Mutating a nanobody against a bacterial CYTH domain-containing protein

Target sequence: MAVEIERKWLVPGPLPGIVAAVAAEPIEQGYLVIAEDGSEARLRRKSGRPVLTVKSAGTLTRQETEIDLSEDQYAALWPATAGRRLTKDRHRLPDGIDVDVYTGALAGLIVAEVEFASESDADAFTAPDWFGTDVTADLAYKNHRLATRGRPDGA

Starting nanobody, numbered sequentially rather than by an antibody scheme: QVQLVESGGGLVQAGGSLRLSCAASGRTSGILLMAWFRQAPGKEREFVAAVLRSGYASYADSVKGRFTISRDNAKNTVFLQMNSLKPEDTAVYYCAAIGVSRYGGKLKASLYWGQGTQVTVSS

The two are predicted to dock like this:
Amino acid sequence: MAVEIERKWLVPGPLPGIVAAVAAEPIEQGYLVIAEDGSEARLRRKSGRPVLTVKSAGTLTRQETEIDLSEDQYAALWPATAGRRLTKDRHRLPDGIDVDVYTGALAGLIVAEVEFASESDADAFTAPDWFGTDVTADLAYKNHRLATRGRPDGA
Amino acid sequence: QVQLVESGGGLVQAGGSLRLSCAASGRTSGILLMAWFRQAPGKEREFVAAVLRSGYASYADSVKGRFTISRDNAKNTVFLQMNSLKPEDTAVYYCAAIGVSRYGGKLKASLYWGQGTQVTVSS
């Protein structure tokens, strides 16, 4: 039930050695429904486990709900996400920093994500020198936009 | 604990229209999303359309602009209006529903399937 507070940065150069040394975790995700009112239904393999995430608007839709799926359920639903998918390899660093190296159609994109316990912590955070542009407020870098529209800038 | 029954399939000439219905019965209060899939002989089951309880829908590219999914929450029924039908739309059409229930403070999904209804589009 915690509020998710997250900032994102582009990572423009090659991965630093400290990041490259961390074993990557493959992530795949795809969207069943993306609504203009903020509702979405998304499939993701999270830490090897398939999950359905449902987020909707209004009183009942102000909650983000994660629902565990069986492998059979995931396989049956995955075809429904065709054309609205992305893949990435996640390098998990100390201090809550995740570095996502996108793959497939999004290859060349690297995003650092940092989760915070409060807005004060987020405001006080000093990004490492190898972080590039802060894209937290740039909607083109939302994952559902990346999955449907690709990279905002050309390769 | 949820049963789905499709109806409305049949034989139609290319360019024609059909309307499929899927009625849900049983423990329907937890149904979050309803969908249509289809399976042609010798092919894998493929996604057609899905609709949330809110009425917002998503479609496969192959049917976008020709098919419309809709949902009557009071009757626990989903519909698929299929227009401008093509021979490649020939398939068994399956209704699906995702139900959610709470067990021990955790939410669990159930995926229900109907028995299917045949749609045949002749040229």

All structures and binding effects described here are inferred by computation, not observed in experiments.

1. Binder Ser58, in CDR2, hydrogen-bonds to the backbone of target Leu32 and rests against target Val33. Is any binding penalty predicted for S58Y? Yes, a penalty, so the starting design remains the incumbent, the best so far. The variant cannot be placed reliably on the target, perhaps because the bulky ring does not fit so near the target's backbone.

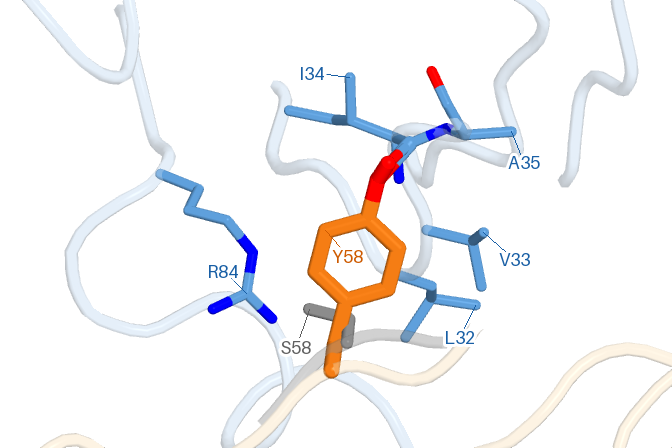
S58Y is shown near target Leu32, Val33 and Arg84, with the old side chain gray, the new one orange and target residues blue. In every panel, a dashed line is a polar contact in that particular model; some don't hold up in repeat predictions, and the text doesn't count them.

2. The binder's Leu32 (CDR1) touches target Val54, its Ile98 (CDR3) touches target Leu52 and Leu77, and its Ala109 backbone (CDR3) hydrogen-bonds to target Gln73. Do L32Y, I98L and A109P together improve or worsen predicted binding? They worsen it and are dropped. No dependable pose emerges. Proline may distort the backbone near Gln73, but this variant cannot single out a cause.

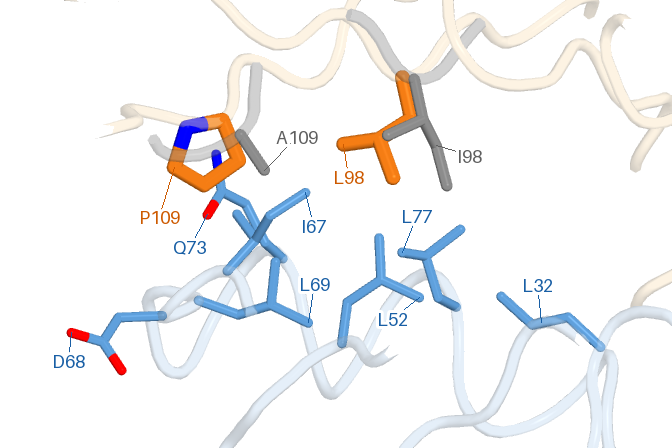
A109P and I98L are shown with target Leu52, Gln73 and Leu77.

3. In CDR3, binder Leu107 lies against target Ile67, while binder Ser110 grazes target Gln73. Do L107I and S110A make this a weaker binder in the model? Yes, weaker, and neither is kept. The pose is uncertain, leaving no contacts to explain the loss.

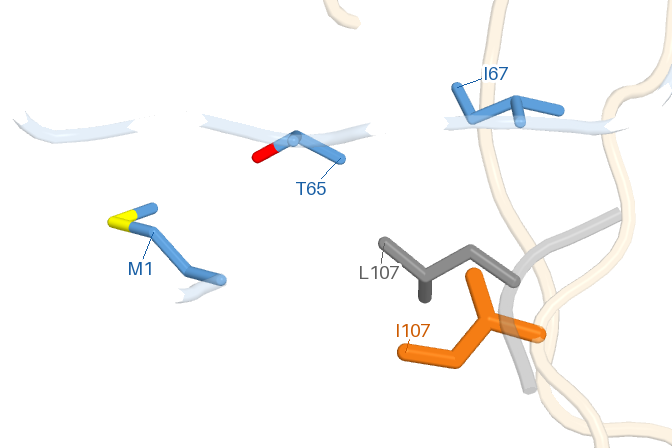
L107I is shown beside target Thr65 and Ile67.

4. Suppose S58K replaced the binder's serine beside target Leu32 and Val33. Would we expect a poorer binder? Yes, a poorer one, so serine stays. There is no trustworthy pose, though repulsion between lysine and nearby target Arg84 is a plausible cause.

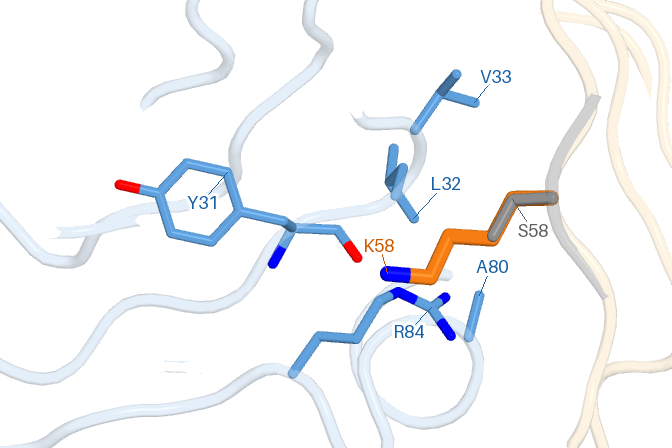
S58K is laid onto the earlier design's pose, near target Leu32, Val33 and Arg84.

5. Binder Ile98 sits against target Leu52 and Leu77. After I98L alone, does predicted binding go down? No, it goes up, and this variant becomes the incumbent. Leucine keeps the same partners, so its different branching may simply fit this hydrophobic patch better here. Variant 2's loss therefore probably involves L32Y or A109P.

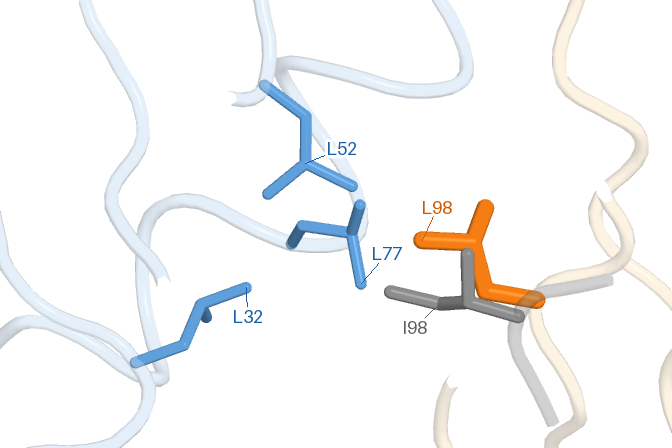
I98L is shown among target Leu32, Leu52 and Leu77.

6. In the incumbent, binder Ser58 hydrogen-bonds to target Arg84 as well as contacting target Leu32 and Val33. Does S58D bring about stronger predicted binding? No, binding weakens, and the mutation is set aside. Aspartate might be expected to pair with the arginine, but no reliable pose forms in this background, and the reason is unclear.

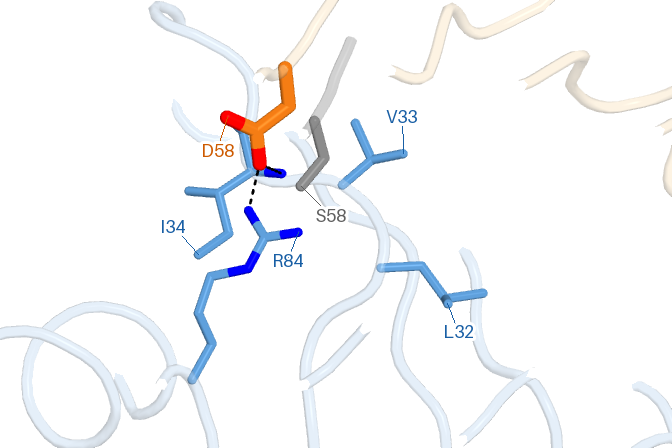
S58D is shown near target Val33, Ile34 and Arg84.

7. Binder Lys106, in CDR3, only brushes target Asp68. Any computed binding penalty from K106R? None; it is a bonus, and is carried forward. Arginine forms a salt bridge with Asp68, and binder Ala109 gains a backbone-to-backbone hydrogen bond with that same residue. These gains seem to outweigh the like charge of target Arg49 close by.

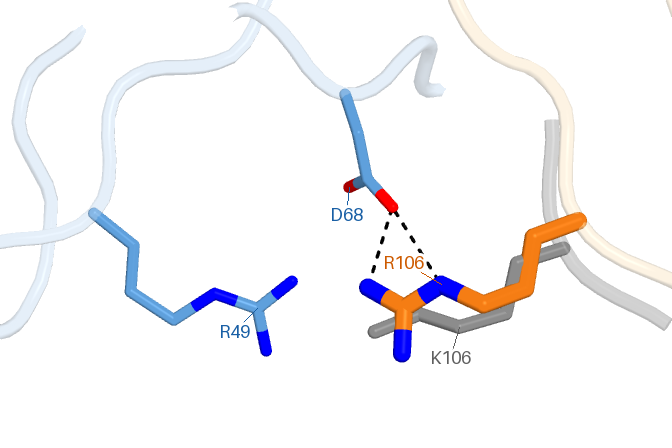
K106R is shown with target Arg49 and Asp68.

8. Binder Tyr56, in CDR2, rests on target Ala35, while binder Leu107 touches target Ile67 and shares a backbone hydrogen bond with target Asp68. Do Y56S and L107P improve or worsen modelled binding? Neither; the pair looks neutral, and the incumbent stays. All these contacts survive, suggesting that they require neither the aromatic ring nor leucine in particular.

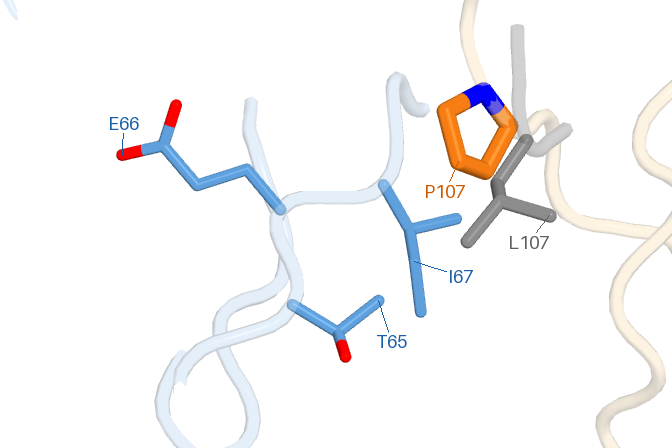
L107P is shown alongside target Thr65, Glu66 and Ile67.

9. Does Y56H, which changes the binder's ring against target Ala35, make for a weaker predicted binder? No, a stronger one, which becomes the incumbent. Histidine still touches Ala35, so the contacts do not explain the gain. A smaller polar residue may better suit the edge of the target's acidic Glu36–Asp37 loop, although serine brought no net gain alongside L107P.

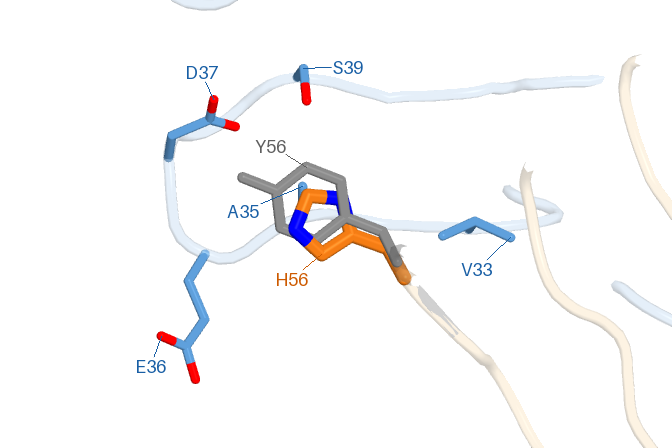
Y56H is shown near target Ala35, Glu36 and Asp37.

10. Binder Ala50, in CDR2, has no consistent contact with the target. Suppose A50G were present: would predicted binding be poorer? Yes, far poorer, so alanine stays. Glycine makes no lasting contact either. The cause may be internal, since losing a methyl group and freeing the backbone could loosen the support for CDR2.

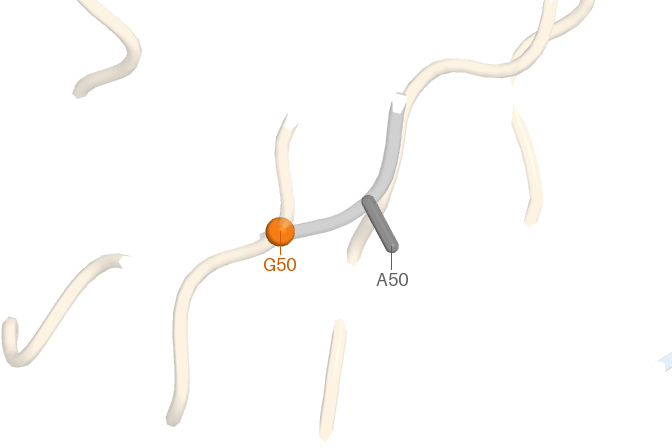
A50G is shown with no target residue close enough to draw.

11. Binder His56 touches target Ala35, and binder Ser58 hydrogen-bonds to the backbone of target Leu32. After H56G and S58D, does computed binding fall? No, it rises, and both are kept. Gly56 only skims target Val33 and Ala35, but Asp58 lies against Val33, hydrogen-bonds to the backbone of target Ile34 and forms a salt bridge with target Arg84. Binder Phe47 and Leu98 also pick up contacts with target Leu32 and Leu52, respectively. Given variant 6, aspartate's value seems to depend on context: removing the ring at 56 may let it settle, though the backgrounds also differ by K106R.

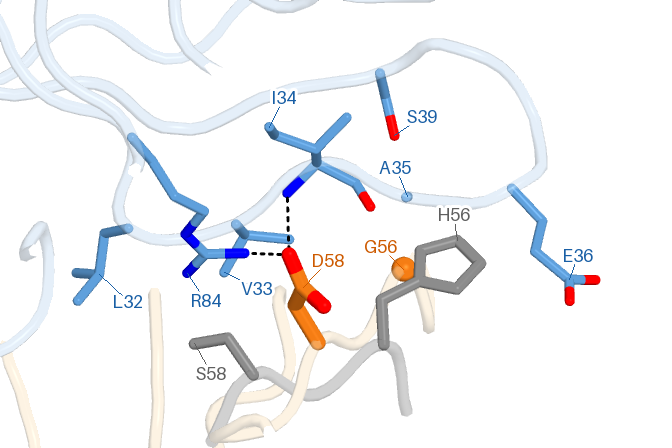
S58D and H56G are shown with target Val33, Ile34, Ala35 and Arg84.

12. Binder Gly56 skims target Val33 and Ala35. Binder Leu107 and Ala109 both bond to the backbone of target Asp68 and contact target Ile67 and Gln73, respectively. Do G56D, L107Y and A109L bring stronger predicted binding than the incumbent's? No, it weakens greatly, and all are discarded. The model finds no convincing pose. Larger side chains may crowd the backbone pairing, or the target's acidic loop may repel Asp56.

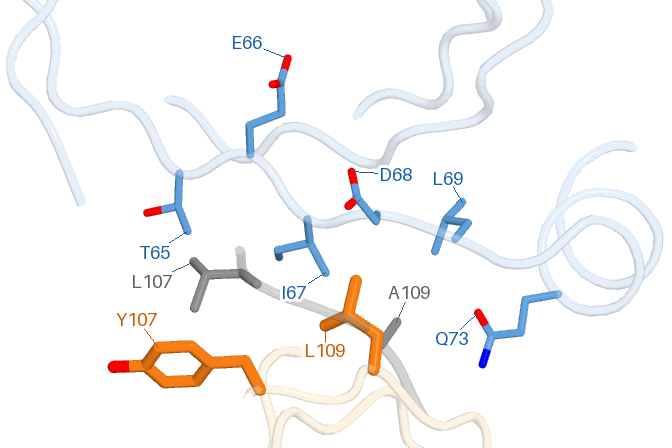
A109L and L107Y are laid onto the earlier design's pose, near target Ile67, Asp68 and Gln73.

13. Binder Asp58 engages target Val33, Ile34 and Arg84; binder Lys108, in CDR3, grazes target Ile67 and Asp68; and binder Ala109 bonds to target Asp68 and Gln73. Any predicted penalty from D58L, K108L and A109L? Yes, a large one, and the incumbent stands. The variant has no dependable placement. Leucine cannot form the salt bridge, and A109L recurs from variant 12, but neither suspect is isolated.

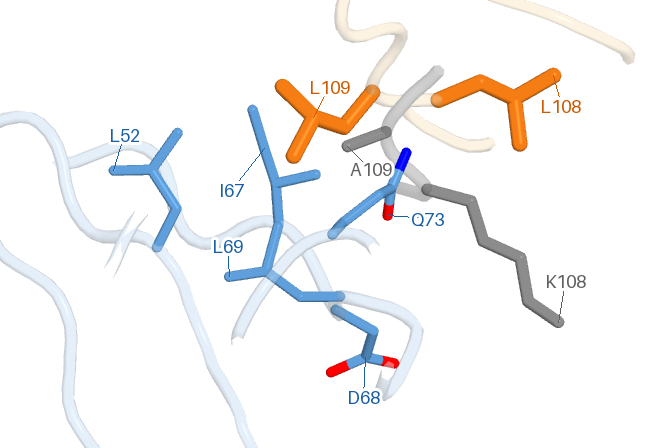
A109L and K108L are shown near target Ile67, Asp68 and Gln73.

14. Binder Leu32 leans on target Val54. Does L32V improve or worsen expected binding? Neither; it looks neutral, and leucine is retained. The shorter valine loses Val54 and just reaches target Ile67, suggesting that the Val54 contact contributes little.

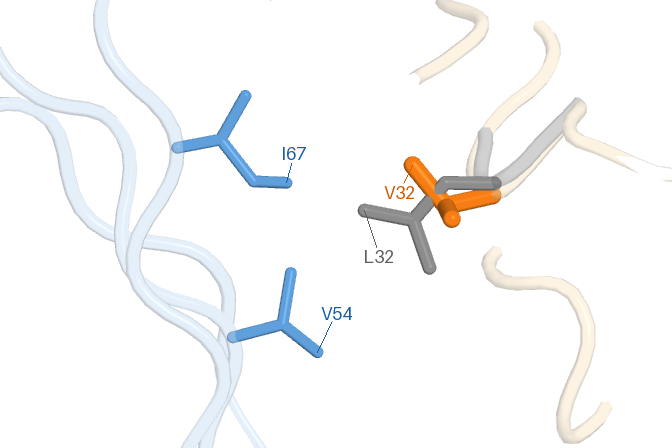
L32V is shown with target Val54 and Ile67.

15. Binder Leu98 nestles against target Leu52. Does L98F make the nanobody a weaker binder in the model? Yes, much weaker, so it is dropped. Phenylalanine meets target Leu77 instead. Binder Leu107 loses its hold on target Ile67 and Asp68, and binder Leu111 loses Leu77. The ring probably displaces CDR3, a cost that new contacts from binder Leu32 to target Ile67 and binder Leu52 to target Val54 do not repay.

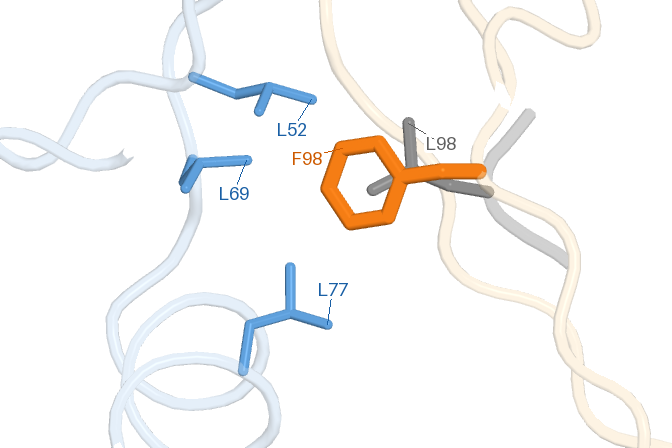
L98F is shown among target Leu52, Leu69 and Leu77.

16. Suppose L32H replaced the binder's leucine on target Val54. Would predicted binding be poorer? No, about as good as before, and the incumbent is unchanged. Histidine makes only glancing contact with target Val54 and Ile67, again implying that this position bears little load.

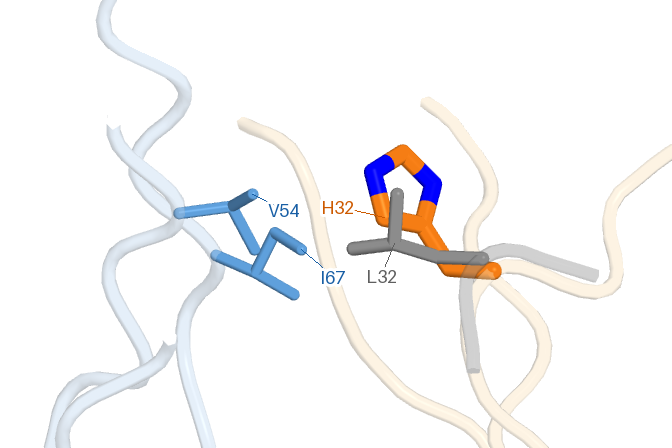
L32H is shown beside target Val54 and Ile67.

17. Binder Gly56 skims target Val33 and Ala35, binder Tyr59 in CDR2 brushes target Arg84, and binder Leu98 touches target Leu52. After G56Q, Y59H and L98I, does computed binding go down? No, it goes up, and all are kept. Gln56 lies against target Ala35 and Asp37, His59 has no persistent contact, and Ile98 reaches both target Leu52 and Leu77. The added contacts at 56 or 98 could explain the gain, but their shares cannot be separated.

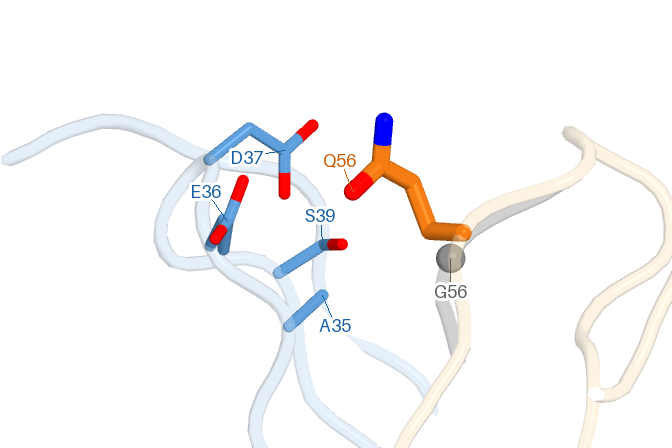
G56Q is shown near target Ala35, Glu36 and Asp37.

18. Binder Leu111, in CDR3, rests on the target's helical Gln73 and Leu77. Does L111F bring stronger predicted binding? No; it roughly matches the incumbent, so leucine stays. Phenylalanine keeps both partners. Binder Leu32, Leu52 and Ala109 gain contacts with target Thr65, Val54 and Ile67, respectively, while binder Leu33 loses target Leu32, suggesting a shift without net benefit.

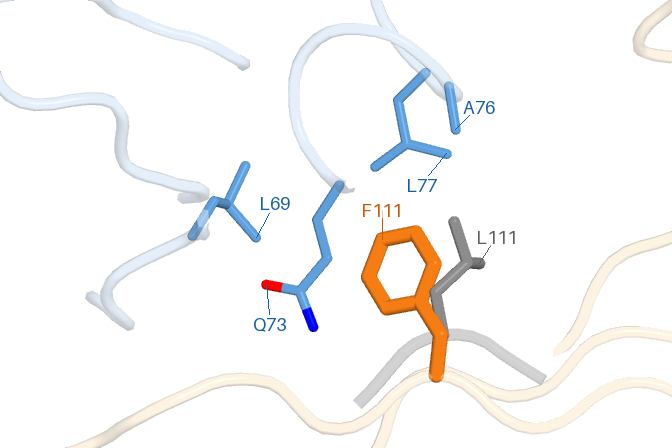
L111F is shown with target Gln73, Ala76 and Leu77.

The best design overall is variant 17, which differs from the start by Y56Q, S58D, Y59H and K106R. Its interface is modelled with confidence, and it is predicted to bind far better than the starting nanobody.

Final sequence: QVQLVESGGGLVQAGGSLRLSCAASGRTSGILLMAWFRQAPGKEREFVAAVLRSGQADHADSVKGRFTISRDNAKNTVFLQMNSLKPEDTAVYYCAAIGVSRYGGRLKASLYWGQGTQVTVSS

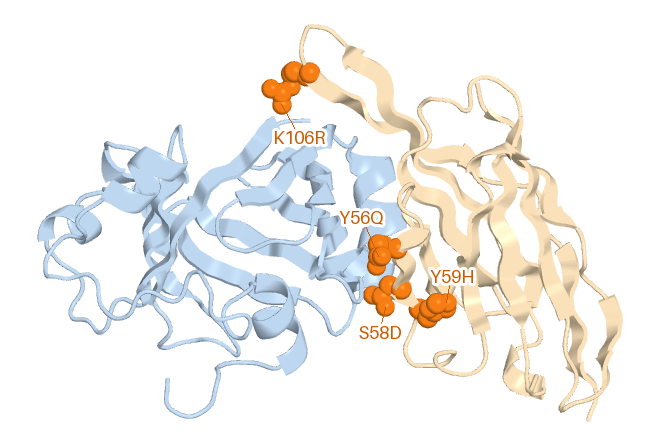
The whole final complex is shown with the target pale blue, the binder pale orange and side chains that differ from the start as orange spheres.

The predictions favor a binder whose CDR3 holds the target's Ile67–Asp68 strand and the neighboring helix. That means arginine at binder position 106 to pair with target Asp68, backbone hydrogen bonds from binder positions 107 and 109, and binder Val100 and Leu107 against target Ile67. Binder position 98 prefers leucine or isoleucine against target Leu52 and Leu77, while position 111 accepts leucine or phenylalanine.

In CDR2, the predictions favor Asp58 facing target Arg84 and the target's Ile34 backbone, accompanied by glycine or glutamine at binder position 56. Binder Leu33, Phe47 and Leu52 add hydrophobic contact around target Leu32 and Val33, and binder position 32 tolerates valine or histidine. The predictions disfavor glycine at binder position 50, phenylalanine at 98 and, in the starting background, tyrosine or lysine at 58. Proline and leucine at 109 also look risky, although they appear only alongside other mutations.